# Shaping a nanobody against a winged helix-turn-helix protein

The target, a winged helix-turn-helix domain-containing protein or one domain of it: MKRENILFKANEIRRKKALDNKWLLYDFIDKNPNMTGYEISKEINWTVGKVKFYATKLVKDKMINNETEVENNRVLIRYSGKPMKDFINWEEWNKL

The starting binder, a nanobody: QVQLQESGGGLVQPGGSLRLSCAASGFTLNTAAMNWVRQAPGEGREWVSSIIAAGGSTYYADSVKGRFTIARDNVKNTLYLLMDSLKSDDTAVYYCARIYDVNAARGRMSASWGQGTQVTVSS

This is the structural model for those sequences.
Amino acid sequence: MKRENILFKANEIRRKKALDNKWLLYDFIDKNPNMTGYEISKEINWTVGKVKFYATKLVKDKMINNETEVENNRVLIRYSGKPMKDFINWEEWNKL
Amino acid sequence: QVQLQESGGGLVQPGGSLRLSCAASGFTLNTAAMNWVRQAPGEGREWVSSIIAAGGSTYYADSVKGRFTIARDNVKNTLYLLMDSLKSDDTAVYYCARIYDVNAARGRMSASWGQGTQVTVSS
């Protein structure tokens, strides 16, 4: 096996893990809207950092919304899911 | 290597039922978002249904909700679409698709596709 094939497989495993985590978090957020990253971390047993890392990816990909609010002079971010039809671009897929 | 192979299509009368299968290799279905997509003659591709994550949340297009059921068998690593109350409008080639990632900045989607299975609903 060439060294390039080994590196390619390692990168594939890492990419798959990240993709799986994104979808798991999306599914949780869509089922449990309007929670903060801290509240989510408690429910799914992830660190707050891991939740925020993947939530940032989901917001960037327009899979979830974030909403900023102020509570007791603190800024809170709460998340909610977008319908799957709204963020999967079937028009671009049809052109291919 | 990821491979997807659809089967179970055929000719059926309106009101009939079919079960489509999608055999997957090269990855584990219970850790991925899996989809059914269909394409009618002369039409673009239409999202039909998705099942995601180990929790198995399911999503359906409005046109099939209540009639179609997406399911997976983790032992056989096979995705299913159970289609009931079929209508002529359901005539299409049905594809099983794995979505790798969504690129919202460019409106792109990375997917792996099977070859499709034909479903024809006619009297």

The site is largely helical. The binder's CDR1 and CDR2 loops meet target Trp23, Asp27, Asp30 and Lys31, while its framework and CDR3 cover a hydrophobic stretch including target Met84, Ile88, Trp90 and Trp93. Numbering is sequential along each chain, not by an antibody scheme. All complexes here are modeled, and all outcomes are predictions rather than measurements.

## The loops around target Trp23 and Asp27

Binder Ile52 rests on target Trp23 and Asp27, Tyr59 hydrogen-bonds to target Asp27 and Asp30, and Val102 touches target Phe87. What follows from Ile52 to Gly, Tyr59 to Leu and Val102 to Thr? The design ranks lower than the start, our first baseline. No reliable pose emerges, though lost packing and hydrogen bonds are plausible costs.

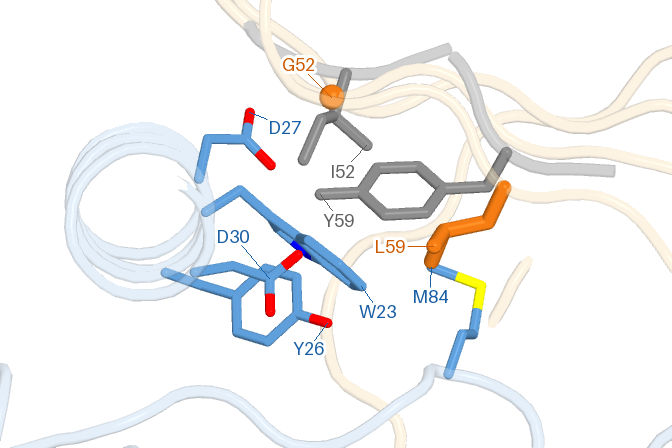
Tyr59 to Leu and Ile52 to Gly, with old side chains gray, new ones orange and target residues, including Trp23 and Asp27, blue. Only one of the repeated predictions is pictured each time, with dashes for its possible hydrogen bonds; the text counts only contacts that most of the models share.

Binder Ser57 hydrogen-bonds to target Asp27 and Lys31, Ile99 grazes target Leu19, Trp23 and Ile88, and Arg108 brushes target Glu92. How do Ser57 to Thr, Ile99 to Arg and Arg108 to Ser fare? They are predicted to diminish binding. The new contacts are uncertain, but a charge at position 99 may suit its hydrophobic surroundings poorly.

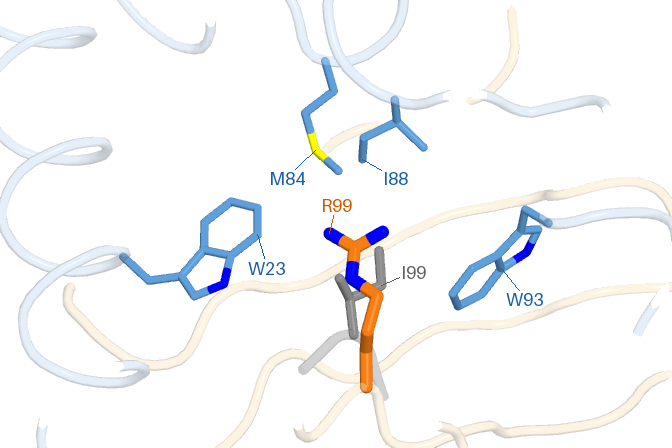
Ile99 to Arg near target Trp23, Met84, Ile88 and Trp93.

Binder Thr31 lightly touches target Asp20, as Ala104 does target Asp61 and Lys62, and Arg108 target Glu92. What about Thr31 to Glu, Ala104 to Met and Arg108 to Lys? The ranking hardly moves, and the baseline stays. Without a dependable pose, contacts cannot explain why.

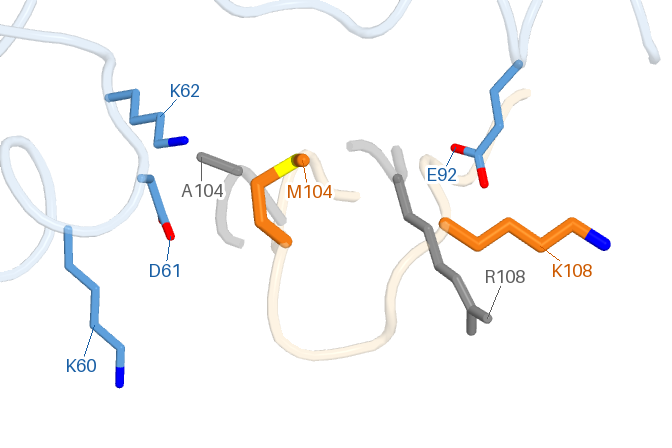
Ala104 to Met and Arg108 to Lys near target Asp61, Lys62 and Glu92.

What if Tyr59 to Leu, Ile99 to Lys and Ala104 to Asn come together, replacing a hydrogen-bond partner of target Asp27 and light contacts with target Trp23 and Asp61? This trial ranks lower. Its pose is unresolved, but the missing hydroxyl and the charge at position 99 are again suspects.

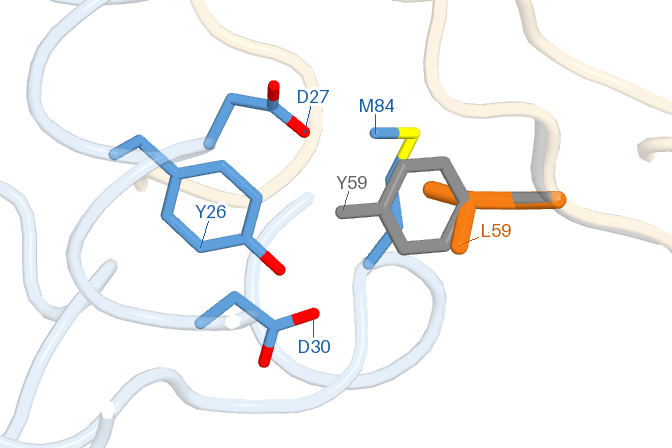
Tyr59 to Leu, laid onto the earlier pose, near target Asp27, Asp30 and Met84.

## The base of CDR3 and target Trp93

Binder Ala111 offers target Trp93 a methyl group. What does Ala111 to Ile do? It is predicted to boost binding and becomes the baseline. In a shifted pose, Ile111 lies against target Glu92 and Trp93, with a backbone hydrogen bond to Glu92. Binder Arg45 gains target Trp90 and Trp93, and binder Thr31 reaches target Lys16, while binder Met109 leaves Trp93. The larger side chain probably seats this face more snugly against the tryptophans.

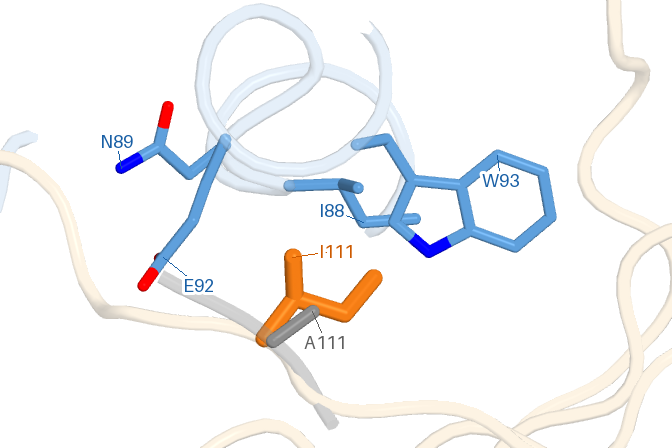
Ala111 to Ile near target Glu92 and Trp93, with the old binder laid onto the new pose.

## The helical face around target Leu24

Binder Ile52 sits against target Trp23 and Asp27. How does the isomeric substitution Ile52 to Leu fare? It is predicted to destabilize the complex. Leucine keeps both partners, but the pose moves, breaking hydrogen bonds from binder Ser110 and Ile111 to target Glu92. Branching here may influence how the whole nanobody sits.

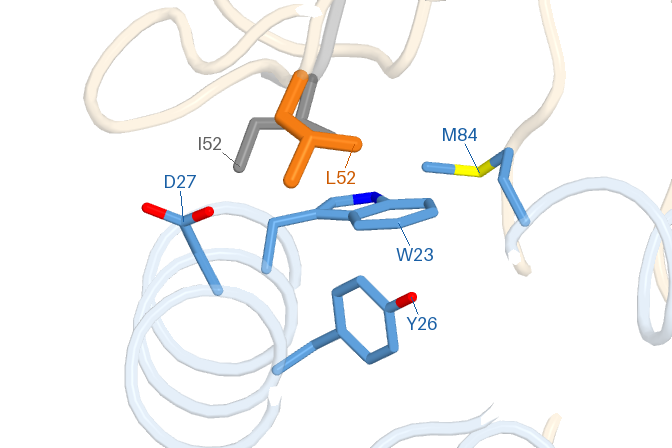
Ile52 to Leu near target Trp23, Tyr26 and Asp27.

Binder Ala54 contacts target Asp20, Trp23 and Leu24, binder Gly55 has no lasting partner, and Ile99 now rests on target Ile88. What comes of Ala54 to Ser, Gly55 to Val and Ile99 to Leu? The trio ranks higher and is carried forward. Ser54 keeps only target Asp20, but Val55 covers target Leu24 and Asp27, Leu99 adds target Trp23, and binder Ile52 gains target Tyr26 and Met84. Broader nonpolar packing likely helps, though no substitution can be credited alone.

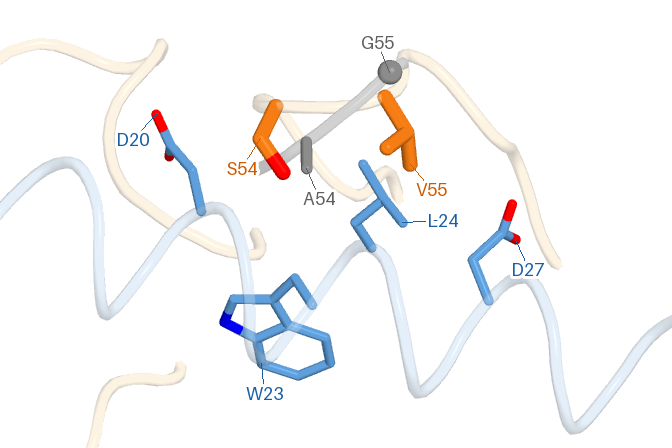
Ala54 to Ser and Gly55 to Val near target Asp20, Leu24 and Asp27.

Binder Ser54 touches target Asp20, Leu99 spans target Trp23 and Ile88, and binder Tyr100 makes no persistent contact. Where do Ser54 to Ile, Leu99 to Phe and Tyr100 to Leu lead? Together they are predicted to stabilize the complex, giving a new baseline. Ile54 adds target Leu24, Phe99 keeps both partners, and Leu100 remains unengaged. The gain may come from covering Leu24, from setting a ring beside Trp23, or both.

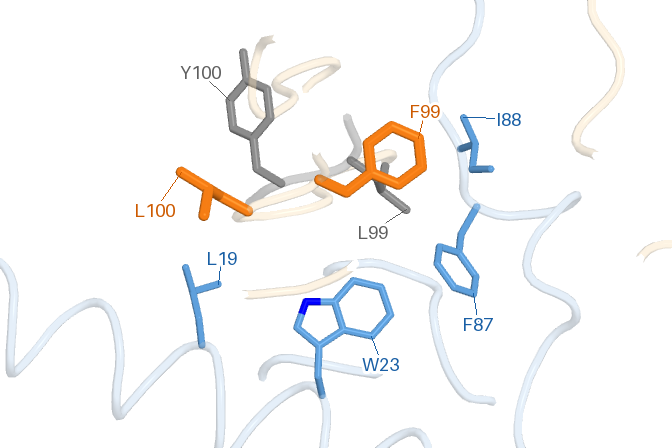
Leu99 to Phe and Tyr100 to Leu near target Leu19, Trp23 and Ile88.

## The rim near target Asp61 and Glu92

Binder Ser57 bonds to target Asp27 and Lys31, binder Arg106 has no regular partner, and Arg108 skims target Asn89 and Glu92. What happens with Ser57 to Thr, Arg106 to Tyr and Arg108 to Gly? Predicted binding is about unchanged, so the baseline stands. Thr57 preserves both hydrogen bonds, Tyr106 meets target Glu92, and binder Met109 pairs its backbone with target Phe87 and Asn89. Binder Ile52 loses target Asp27, perhaps offsetting these additions.

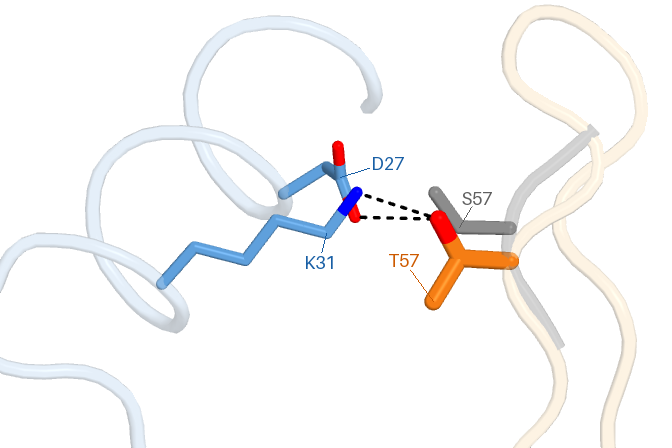
Ser57 to Thr near target Asp27 and Lys31.

Binder Val102 now only grazes target Lys22 and Asp61, while binder Arg106 and Gly107 hold no steady contacts. How do Val102 to Pro, Arg106 to Tyr and Gly107 to Ala compare? They rank about level with the baseline and are not kept. Pro102 nestles against target Trp23, Met63 and Phe87, Ala107 touches target Glu92, and binder Asn103 hydrogen-bonds to target Asp61. These extra contacts leave the flat result unexplained.

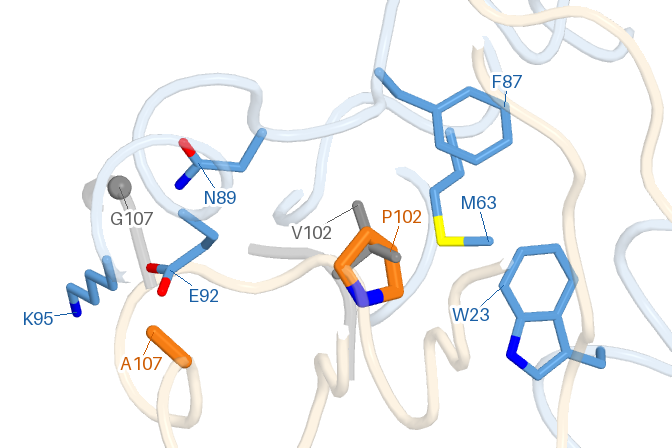
Val102 to Pro and Gly107 to Ala near target Trp23, Met63, Phe87 and Glu92.

Binder Ile54 leans on target Asp20 and Leu24, while binder Arg108 and Met109 brush target Asn89 and Glu92. What of Ile54 to Arg, Arg108 to Ser and Met109 to Gln? The combination is predicted to diminish binding. Arg54 keeps its partners and hydrogen-bonds to target Asn21, but Gln109 finds no stable contact and binder Ile52 loses target Tyr26. The new bond may not repay the lost packing.

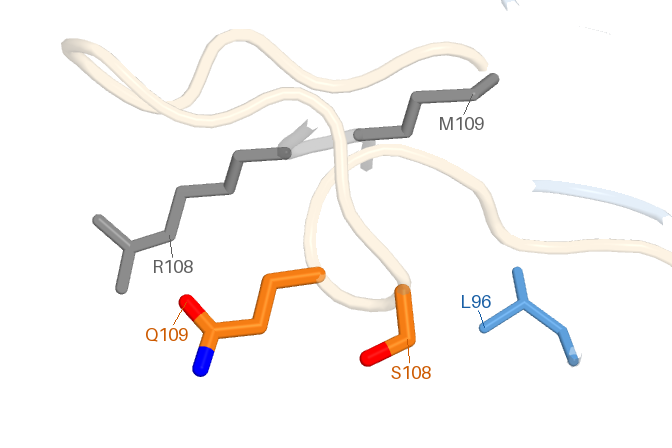
Met109 to Gln and Arg108 to Ser near target Leu96, with the old binder laid onto the new pose.

## CDR1 against target Trp23

Binder Ala33 presses its methyl group against target Trp23. What is the effect of Ala33 to Gly? The design ranks far lower. Gly33 loses that contact, binder Arg45 leaves target Trp90 and Trp93, and binder Ile52 leaves target Tyr26. Removing the methyl probably opens a gap and loosens the loop.

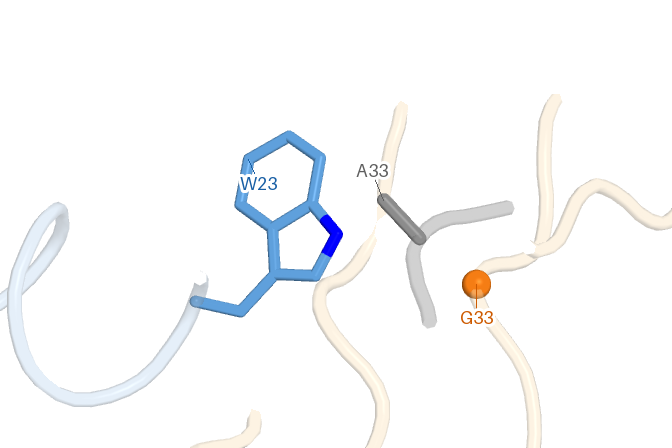
Ala33 to Gly near target Trp23.

And Ala33 to Tyr, which offers the same tryptophan a ring? This is predicted to destabilize the complex greatly. Tyr33 still touches target Trp23, but binder Ile52 loses target Tyr26 and Asp27, and binder Arg45 loses target Trp90. Taken with glycine, this suggests a space sized for a methyl group.

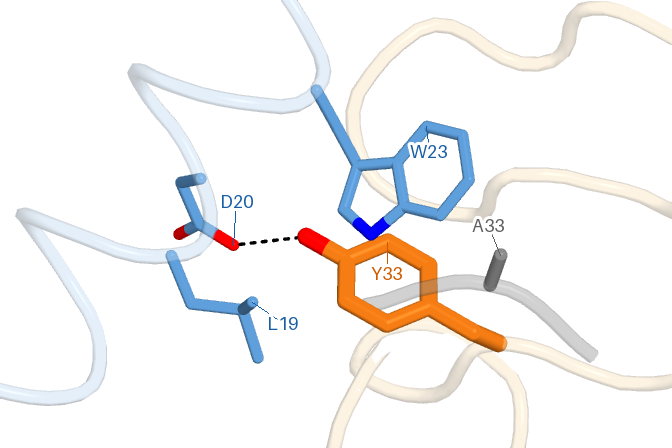
Ala33 to Tyr near target Leu19, Asp20 and Trp23.

## CDR2 beside target Asp27 and Asp30

Binder Tyr59 lies on target Tyr26 and Met84 and hydrogen-bonds to target Asp27. Binder Ile54 covers target Asp20 and Leu24, while binder Arg106 is unengaged. What do Ile54 to Asn, Tyr59 to His and Arg106 to Leu bring? The trial ranks lower. The pose shifts, with Asn54 meeting target Lys16 and Asp20, and His59 touching target Trp23 and Met84 without the Asp27 bond. Binder Ala33 also loses target Trp23, so disturbed central contacts are a likely cause.

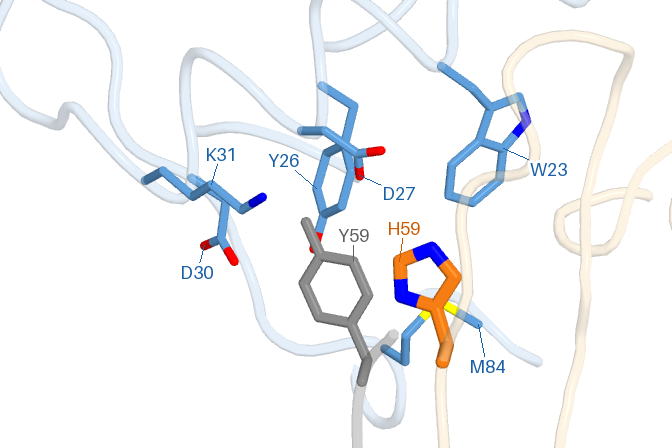
Tyr59 to His near target Trp23, Tyr26, Asp27 and Met84.

Binder Val55 touches target Leu24 and Asp27, Tyr59 holds target Tyr26, Asp27 and Met84, and binder Leu100 lacks a partner. How do Val55 to His, Tyr59 to Arg and Leu100 to Tyr turn out? They are predicted to diminish binding sharply. His55 adds a hydrogen bond to target Asp27, and Arg59 forms salt bridges with target Asp27 and Asp30 but approaches target Lys31. That repulsion and the missing tyrosine ring may outweigh the new bonds, and binder Ile54 also loses target Leu24.

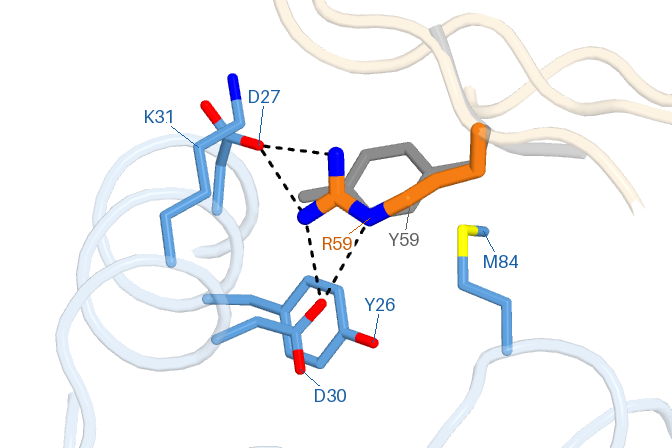
Tyr59 to Arg near target Asp27, Asp30 and Lys31.

Binder Ser57 links target Asp27 and Lys31 through hydrogen bonds. What does Ser57 to Arg do alone? It ranks lower than the baseline. Arg57 forms salt bridges with target Asp27 and Asp30, but the Lys31 bond disappears and the pose shifts, parting binder Ala33 from target Trp23. A small hydroxyl, able to donate and accept hydrogen bonds, seems better suited to these mixed charges.

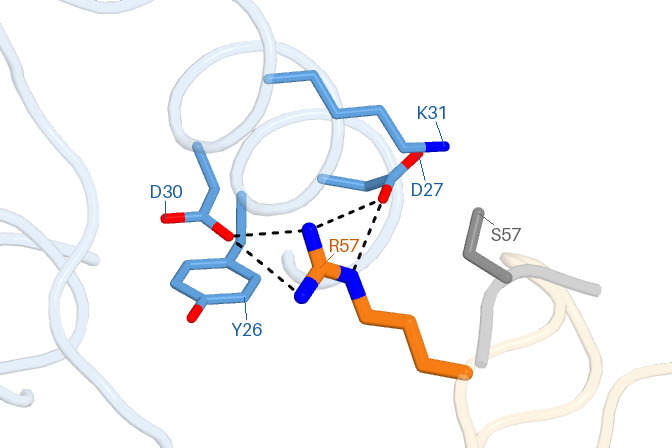
Ser57 to Arg near target Asp27, Asp30 and Lys31.

## The whole interface

The best design carries Ala54 to Ile, Gly55 to Val, Ile99 to Phe, Tyr100 to Leu and Ala111 to Ile. It ranks far higher than the start, and its interface is predicted with moderate confidence.

Its sequence: QVQLQESGGGLVQPGGSLRLSCAASGFTLNTAAMNWVRQAPGEGREWVSSIIAIVGSTYYADSVKGRFTIARDNVKNTLYLLMDSLKSDDTAVYYCARFLDVNAARGRMSISWGQGTQVTVSS

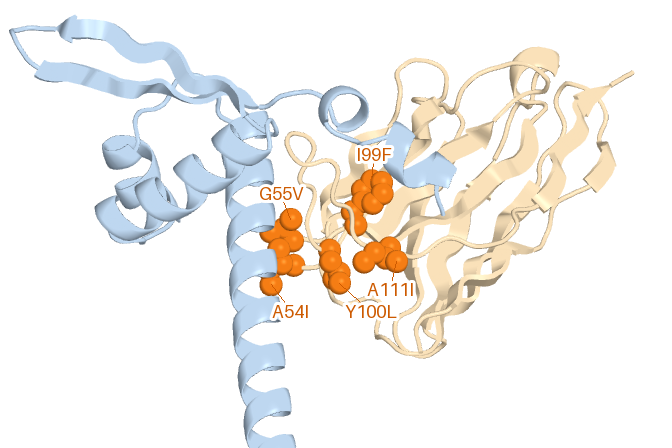
The final complex, with the target pale blue, the binder pale orange and side chains that differ from the start as orange spheres.

The predictions favor close hydrophobic packing around target Trp23 and Leu24, with alanine at binder position 33 and isoleucine at 52. Nonpolar residues at 54, 55 and 99 also look favorable, though their evidence comes from combined substitutions. Near target Trp90 and Trp93, which the binder's framework covers using Val37, Arg45 and Trp113, isoleucine at 111 is favored over alanine.

Along the charged side of the helix, the predictions favor a small hydroxyl at binder position 57 and tyrosine at 59, which both packs and hydrogen-bonds. They argue against glycine or a bulky ring at 33, arginine at 57 and, less certainly, positive charge at 59 or 99. Extra contacts at the CDR3 tip bring no clear predicted gain.